# Changing an antibody Fv against a Caballeronia DUF1488 family protein

Target, the DUF1488 family protein: MSADQRGVTFVLASKYGSVECTILRATLEACFWLPPNADDAKTLKIFHDGADRIQAIALRKLLAHPAARLELTTADFLRG

Starting Fv: VH: QVQLVESGPGRVKPSQTLSLTCTVSGDSVSNSDYLWNWIRQPAGKELEWIGRILASGRTYYNPSLKSRVTISVDRSKNEFSLTLNSVTAADTAVYFCGREGGDGYFDYWGQGTLVTVSS VL: AIQMTQSPSTLSASVGDRVTITCRASQDIYGFLAWYQQKPGKAPKLLIYDASTLQSGVPTRFSGSGSGTEFTLTISSLQPDDFASYYCQQVVLQDTFGRGTKVEIK

Predicted starting complex, target first:
């Protein structure tokens, strides 16, 4: 997995194969408390702290609509 | 409503090919929202997933059976089929077909058909 | 493959009892777990999906809970129609099922 200006990119394994997923910086900022202008190291730490929830949401999205790659936006992370 | 019905011979000799057909009503095997599965259950044992076919024709198979299994679809008859080659007594089981939703769960199952592998 | 360990294998209970069945996954499946009911000679019937969501038409005495690797099916007050075998299933990787729990009349 890697972080860049767009977000964090990781591989998700599923019963339909492996797909490349990106969670956007804006999503990490809005839903996981990433500070604005955080560097890649801090971005990866925030991703790792939230990885269980991020991977669960990515898997839900993939199972609903199989695709070659996924992008995780704020809309994917609903708060009750 | 949606109904799945398995059909095929109840007895197959060792080393022969097991062939089953699932007839679908109330939905279409061409419906891209669903995947079409085969599952089996040996007497008194756990359910074992065999494989699935998508409306596109793409298949996924249980690695333990992959070398012997083929799943296909007949859109004109609204059916999908299972072929299992080189059967042994270990392949004796009740065979079910199942509809898989996009969320990955099997919401409709057939009643099952017993296939006995014996000389 | 993800192994599903289900317990107990057999459970004796009376009408009106609270019944609890557990299922453990060999790795994190988040909440992607189903519970099925199967009566002799019949197809499995989906009871619960996503660990805790009741399938349409399933009585509210059935409930599911858990996340990660540990999951529970509960029948709050056992009815005569509930004597059956129950199976869990994970849907994250290659579909695998628990070995089942047979709920028998005491």
């Amino acid at each position: 997995m890697s972080a860049d200006q767009r977000g964090v990119t990781f591989v998700l394994a599923s019963k339909y194969g492996s797909v490349e997923c990106t969670i956007l910086r804006a999503t990490l900022e809005a839903c996981f408390w990433l500070p604005p202008n955080a560097d890649d190291a801090k971005t990866l730490k925030i991703f790792h702290d939230g990885a269980d929830r991020i991977q669960a949401i990515a898997l839900r999205k993939l199972l609903a609509h199989p695709a070659a790659r996924l992008e995780l936006t704020t809309a994917d992370f609903l708060r009750g | 409503q949606v109904q799945l019905v398995e059909s095929g011979p109840g007895r197959v000799k060792p080393s022969q090919t097991l062939s089953l057909t699932c007839t679908v009503s109330g939905d279409s095997v061409s419906n891209s929202d669903y995947l079409w599965n085969w599952i089996r259950q040996p007497a008194g044992k756990e359910l074992e997933w065999i494989g699935r076919i998508l409306a596109s024709g793409r298949t996924y198979y249980n690695p333990s059976l992959k070398s012997r299994v083929t799943i296909s679809v007949d859109r004109s008859k609204n059916e999908f089929s299972l072929t299992l080659n080189s059967v042994t007594a270990a392949d004796t089981a009740v065979y079910f077909c199942g509809r898989e939703g996009g969320d990955g769960y099997f919401d409709y199952w057939g009643q099952g058909t017993l296939v006995t592998v014996s000389s | 493959a993800i192994q599903m360990t289900q317990s107990p294998s057999t459970l004796s209970a009376s009408v009106g009892d609270r019944v609890t069945i557990t299922c453990r996954a060999s790795q994190d499946i988040y909440g992607f777990l189903a519970w099925y009911q199967q009566k002799p000679g019949k197809a499995p019937k989906l009871l619960i999906y996503d660990a805790s969501t009741l399938q349409s038409g399933v009585p509210t005495r059935f409930s599911g809970s858990g996340s990660g690797t540990e999951f529970t099916l509960t029948i709050s007050s056992l009815q005569p129609d509930d004597f059956a075998s129950y199976y869990c299933q994970q849907v994250v990787l290659q579909d695998t099922f628990g070995r089942g729990t047979k709920v028998e009349i005491k």

The site had two main parts. Target A13 and S14 lay on a strand leading into a loop, where K15 and Y16 met the heavy chain and CDR-L3. A helical stretch from target D52 to A64 mostly faced the light chain, with P66 just beyond it.

Binder residues carry a VH or VL prefix, and numbering runs sequentially along each chain rather than by an antibody scheme. All structures and binding effects here were computed, not measured. Each step started from the best design so far, called the parent.

## 1. VH G104->E

The VH G104->E change was predicted to hurt binding badly. In the parent, this CDR-H3 glycine hydrogen-bonded to target K15 through its backbone. A glutamate near a lysine sounds attractive, but the variant could not be placed reliably on the target. Possibly there was no room for a side chain, or the loop needed a backbone shape that favors glycine. The parent was kept.

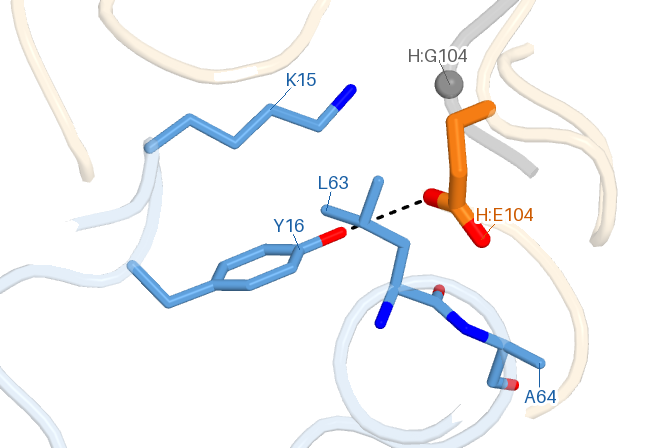
VH G104->E near target K15, Y16, L63 and A64, with the old residue gray, the new one orange and target residues blue. The close-ups each come from a single predicted structure, whose polar contacts are dashed; the discussion ignores those that don't recur across predictions.

## 2. VL F32->W/V91->Q

The computed binding call for VL F32->W/V91->Q was a large loss. VL F32, in CDR-L1, had rested against target A56, L59, R60 and L63, while VL V91, in CDR-L3, only grazed target K15 and L63. The variant had no dependable binding mode and was dropped. A bulkier ring may have crowded the helix, or glutamine may have been too polar for its surroundings, but the pair did not separate these explanations.

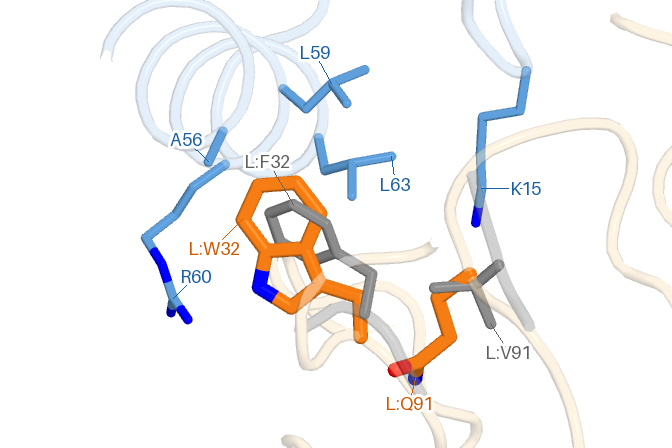
VL F32->W/V91->Q with target K15, A56, L59, R60 and L63.

## 3. VL F32->Y

The VL F32->Y variant's modelled grip was about the same as before. Tyrosine kept the packing on target A56, L59 and R60 and added a hydrogen bond to the A56 backbone. However, it no longer packed on target L63, and VL D95 lost its packing on target K15. The new bond may simply have offset those losses. Phenylalanine stayed.

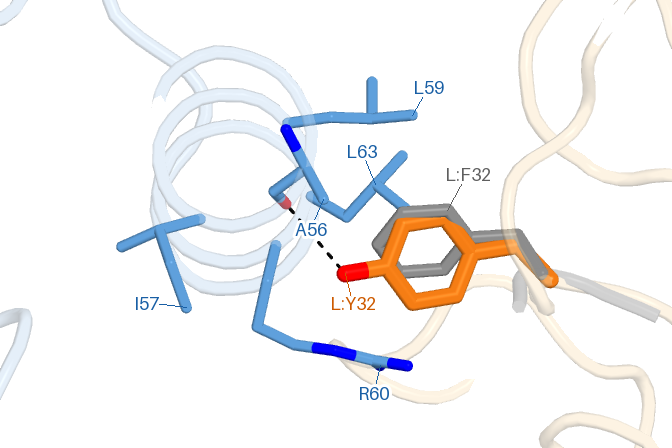
VL F32->Y beside target A56, L59, R60 and L63.

## 4. VH R52->S

The VH R52->S variant was predicted to bind about as tightly as the parent. This CDR-H2 arginine had lain against target K15 and Y16, putting its positive charge close to the lysine's. Serine made no lasting contact. Elsewhere, VH L54 picked up target P66, VH G104 lost its hydrogen bond to target K15, and VL Y30 stopped packing on target Q55 and L59. Reduced repulsion and the new contact may have balanced the losses. The change was not carried forward.

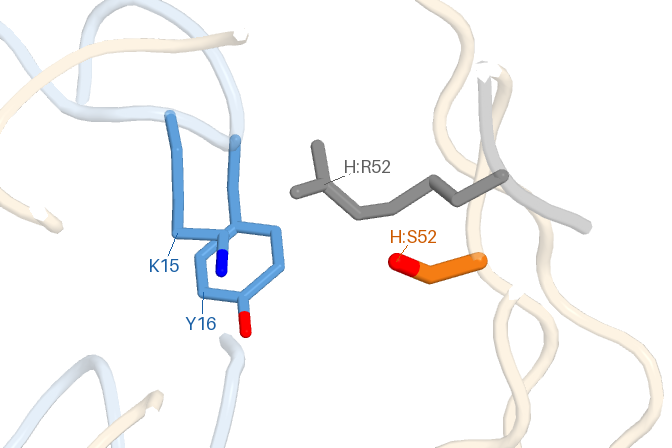
VH R52->S next to target K15 and Y16.

## 5. VH E100->D

The VH E100->D change hurt predicted binding severely. From CDR-H3, the glutamate had formed a salt bridge with target K15 and a hydrogen bond with target Y16. With aspartate, no convincing complex emerged. Aspartate has the same charge but is one methylene shorter, which suggests that reach mattered here. Glutamate was retained.

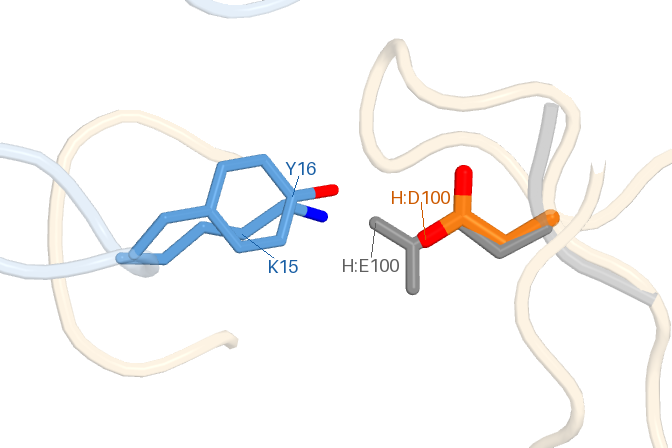
VH E100->D laid onto the parent's pose, with target K15 and Y16.

## 6. VL D28->P/F32->D

The predicted call for VL D28->P/F32->D was a heavy loss. In CDR-L1, VL D28 had sat near the like-charged target D52, and VL F32 had covered target A56, L59, R60 and L63. The variant's placement was uncertain, and it was discarded. Aspartate is a poor substitute for a ring on a largely nonpolar patch, even with an arginine nearby. Proline could also have distorted the loop, so neither change can take the blame alone.

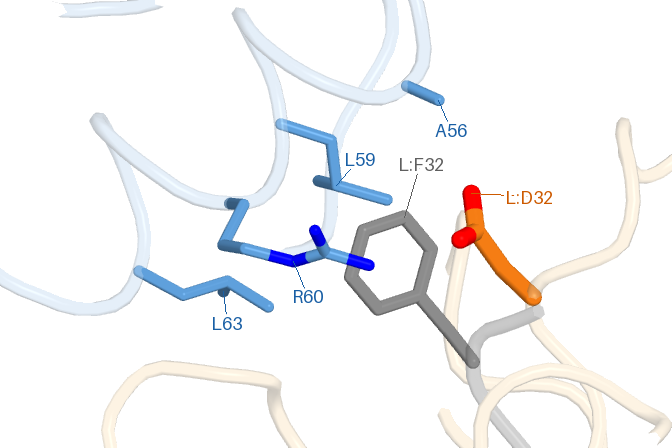
VL F32->D with target A56, L59, R60 and L63.

## 7. VL V92->L/L93->W

The VL V92->L/L93->W variant's computed grip was looser than before. In CDR-L3, VL V92 had shared a backbone-to-backbone hydrogen bond with target K15 and touched target L59, while VL L93 lay on target A13 and S14. Both replacements were hydrophobic but larger, and the variant found no reliable pose. Extra bulk at either position may have prevented the close approach that backbone pairing needs. Neither was kept.

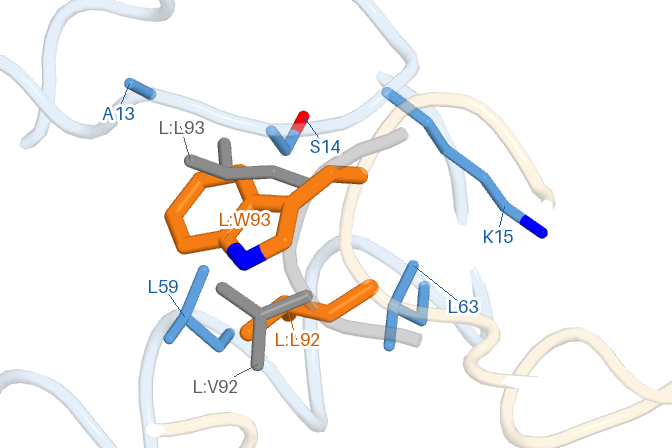
VL V92->L/L93->W among target A13, S14, K15, L59 and L63.

## 8. VH S56->G/Y60->N

The VH S56->G/Y60->N variant was expected to bind more tightly than the parent. Both positions were in CDR-H2. VH position 56 had no steady contact as either residue. VH Y60 had packed on target Y16, whereas asparagine only brushed target K15 and Y16. Packing was also lost between VL Y30 and target Q55, and between VL F32 and target A56.

The contacts did not explain the gain. Glycine and asparagine both suit turns, so a more comfortable loop shape is one guess. The pair went forward in the new parent.

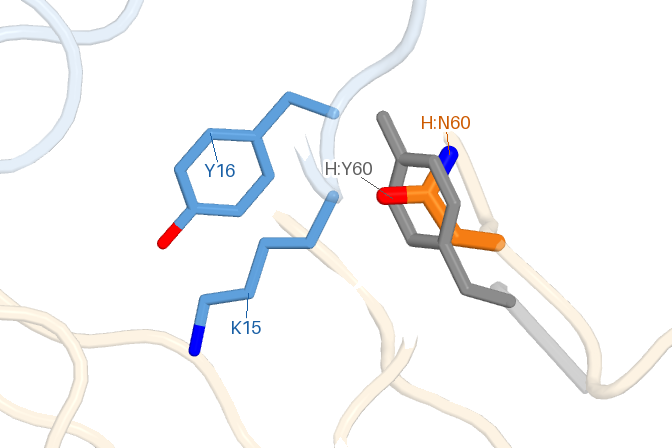
VH Y60->N beside target K15 and Y16.

## 9. VH G102->W/VL V92->T

The VH G102->W/VL V92->T change hurt modelled binding. VH G102, in CDR-H3, had hydrogen-bonded to target A64, backbone to backbone. Tryptophan gave that up and leaned on target P66 instead. VL T92 preserved valine's backbone bond to target K15 and its packing on target L59, although VL Y30 lost contact with that leucine. The missing bond to target A64 is a plausible cause, but neither change was tried alone. The parent stood.

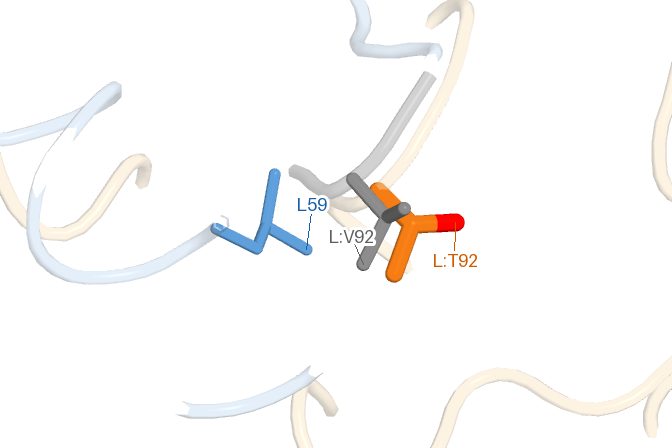
VL V92->T against target L59.

## 10. VL Y30->A

For VL Y30->A, the binding call was a large predicted loss. This CDR-L1 tyrosine had hydrogen-bonded to target Q55 and lain across target A56 and L59. Alanine offers neither a hydroxyl nor a broad packing surface, and the variant could not be positioned with confidence. The tyrosine, which stayed, probably helped anchor the light chain on the helix.

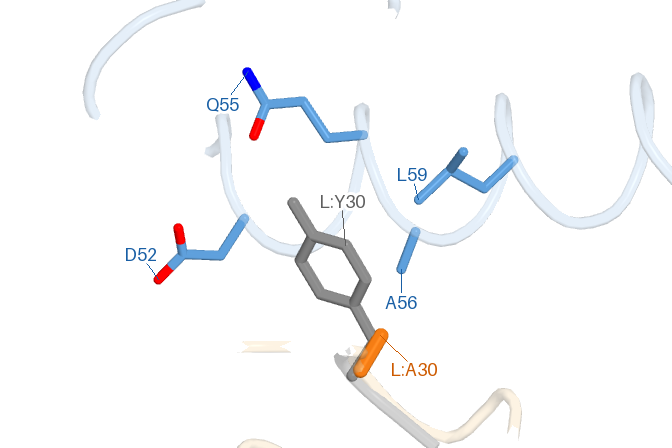
VL Y30->A with target D52, Q55, A56 and L59.

## 11. VL V92->N

The VL V92->N variant's predicted hold was looser than before. Valine had packed on target L59 and bonded to the backbone of target K15. The variant adopted a different pose, with asparagine against target D52 and making a backbone hydrogen bond to target R60. Threonine had preserved the original contacts in step 9, so a compact, beta-branched shape may help seat this loop. Valine remained.

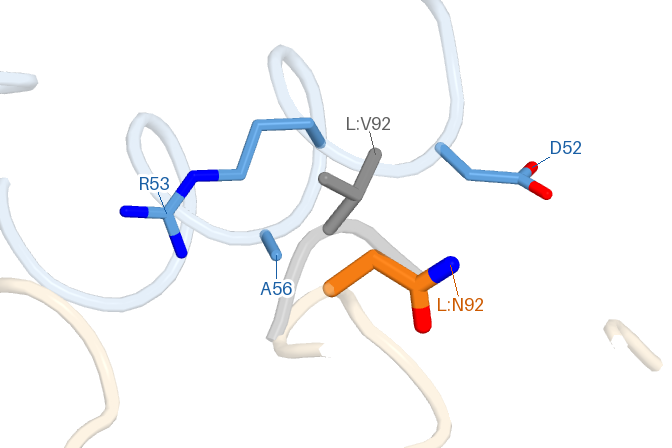
VL V92->N with the old binder laid onto the new pose, near target D52, R53 and A56.

## 12. VH N31->S

The VH N31->S variant was computed to bind more tightly than the parent. Neither residue at this CDR-H1 position made steady contact with the target. Across the interface, though, VL Y30 gained packing on target D52, and VL F32 regained target A56. Any benefit was presumably indirect, perhaps a small shift in how the Fv sat. This variant became the parent.

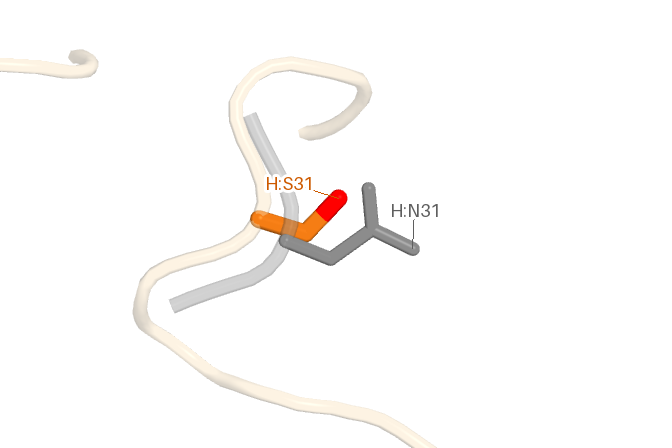
VH N31->S, with no target residue close enough to be drawn.

## 13. VH E100->D

On the updated parent, VH E100->D again hurt predicted binding badly. The glutamate now packed on target Y16, in addition to hydrogen-bonding to it and forming the salt bridge with target K15. Aspartate once more left the complex poorly defined and was rejected. The changes in CDR-H1 and CDR-H2 had apparently not relaxed the need for the longer acid.

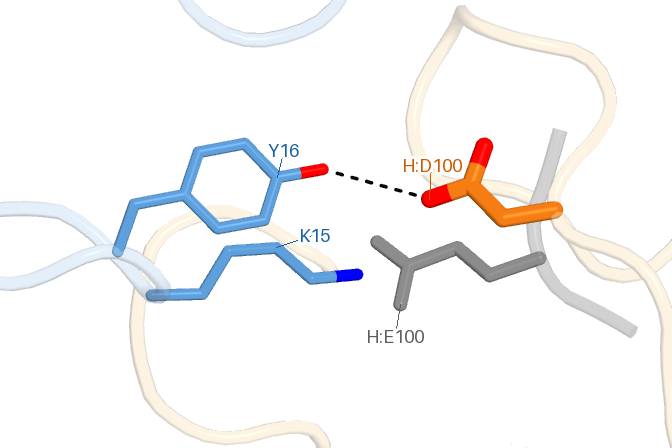
VH E100->D beside target K15 and Y16.

## 14. VL Y30->R

The modelled call for VL Y30->R was a steep loss. In this parent, tyrosine rested on target D52 and A56 and hydrogen-bonded to target Q55. Arginine could in principle pair with that aspartate, but no trustworthy pose resulted. Together with the alanine result, this suggested that the spot suited a flat ring with a polar tip, which a flexible charged chain could not replace. Tyrosine was kept.

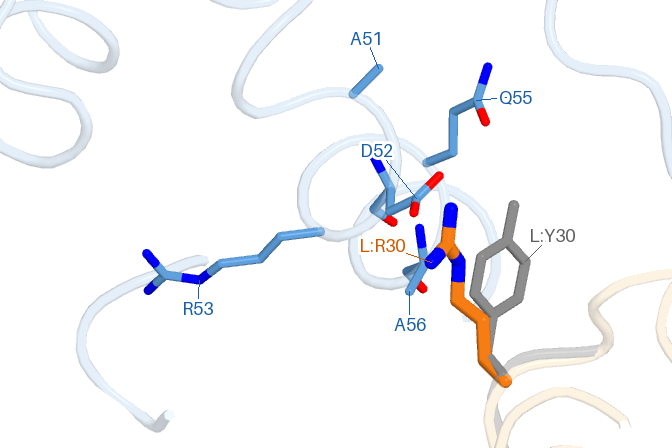
VL Y30->R laid onto the parent's pose, near target D52, R53, Q55 and A56.

## 15. VH D103->N

The VH D103->N variant's predicted grip was tighter than before. This CDR-H3 residue only skimmed target L63 in either form, but VL V91 gained packing on target K15. Asparagine keeps roughly the same shape without the charge, which may have lowered the cost of sitting beside a leucine and let the neighboring loops settle. The change joined the parent.

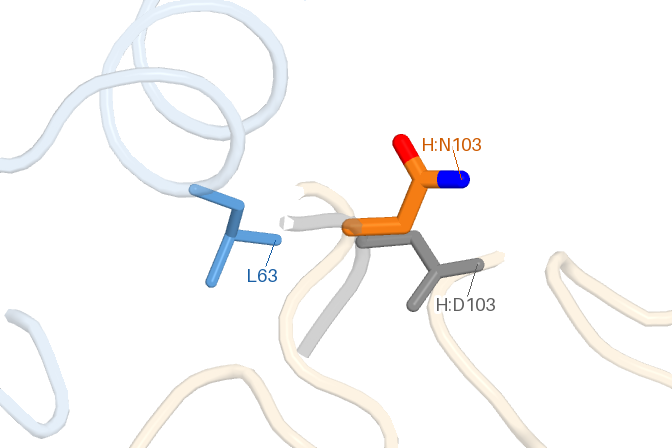
VH D103->N next to target L63.

## 16. VH R52->T

The VH R52->T variant was predicted to bind far less tightly than the parent. By now, arginine hydrogen-bonded to the backbone of target K15 as well as packing on target K15 and Y16. Threonine held no steady contact. VH L54 gained target P66, but packing was lost between VH E100 and target Y16, and between VL V91 and target K15.

Serine had been neutral in step 4, on a parent whose arginine lacked that backbone bond. Arginine may therefore have become more valuable, though threonine's branching could also have mattered. Arginine stayed.

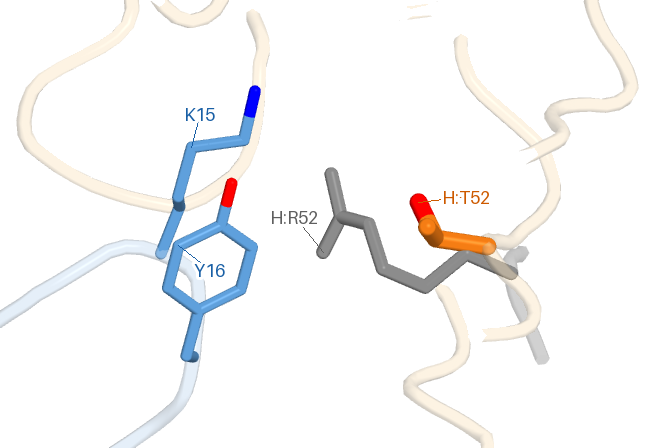
VH R52->T with target K15 and Y16.

## 17. VL F32->I

The VL F32->I change hurt computed binding. Isoleucine still touched target L59, R60 and L63 but missed A56, and VL Y30 lost its hydrogen bond to target Q55. Since tyrosine had been tolerated here, a six-membered ring probably spanned this patch better than a shorter, branched side chain. The parent was unchanged.

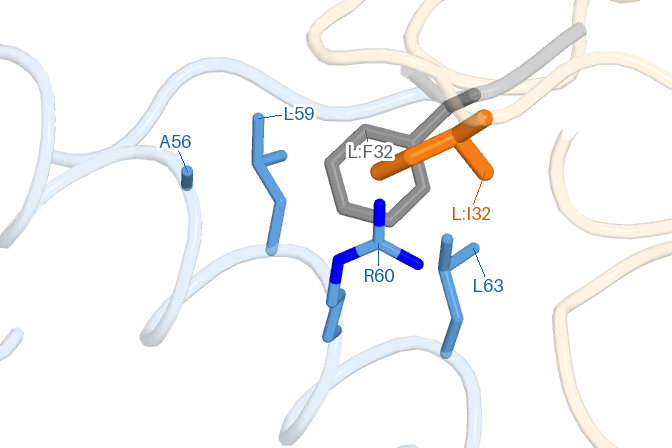
VL F32->I against target A56, L59, R60 and L63.

## The best design and what the target favors

The best design came from step 15 and carried VH N31->S/S56->G/Y60->N/D103->N, with VL unchanged. It was predicted to bind far better than the starting Fv, and its interface was modelled with confidence.

Final Fv: VH: QVQLVESGPGRVKPSQTLSLTCTVSGDSVSSSDYLWNWIRQPAGKELEWIGRILAGGRTNYNPSLKSRVTISVDRSKNEFSLTLNSVTAADTAVYFCGREGGNGYFDYWGQGTLVTVSS VL: AIQMTQSPSTLSASVGDRVTITCRASQDIYGFLAWYQQKPGKAPKLLIYDASTLQSGVPTRFSGSGSGTEFTLTISSLQPDDFASYYCQQVVLQDTFGRGTKVEIK

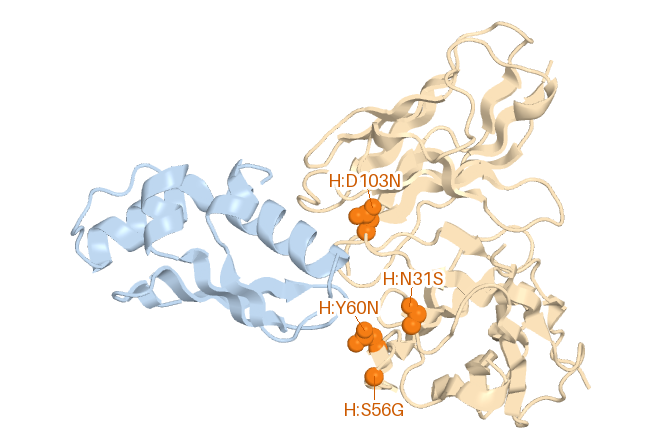
The whole final complex, with the target pale blue, the binder pale orange and side chains that differ from the start as orange spheres.

At target K15 and Y16, the predictions favored the full reach of glutamate at VH E100, glycine at VH G104 and, in the later background, arginine at VH R52. VH L35, VH R58, VL V91 and the salt-bridging VL D95 also contacted this loop in the final model, and VL L93 covered the adjoining strand, though none of these was tested alone.

Along the helix, the predictions favored tyrosine at VL Y30, phenylalanine or tyrosine at VL F32, and a compact valine at VL V92. The best design also kept the backbone bond from VH G102 to target A64.

The predicted gains came from smaller or uncharged residues at the edge of the interface or outside it, often for reasons the contacts left unclear. The predictions argued against shortening the central glutamate, removing the CDR-L1 rings, adding bulk where the backbones paired, or introducing a charge merely because an opposite one lay nearby.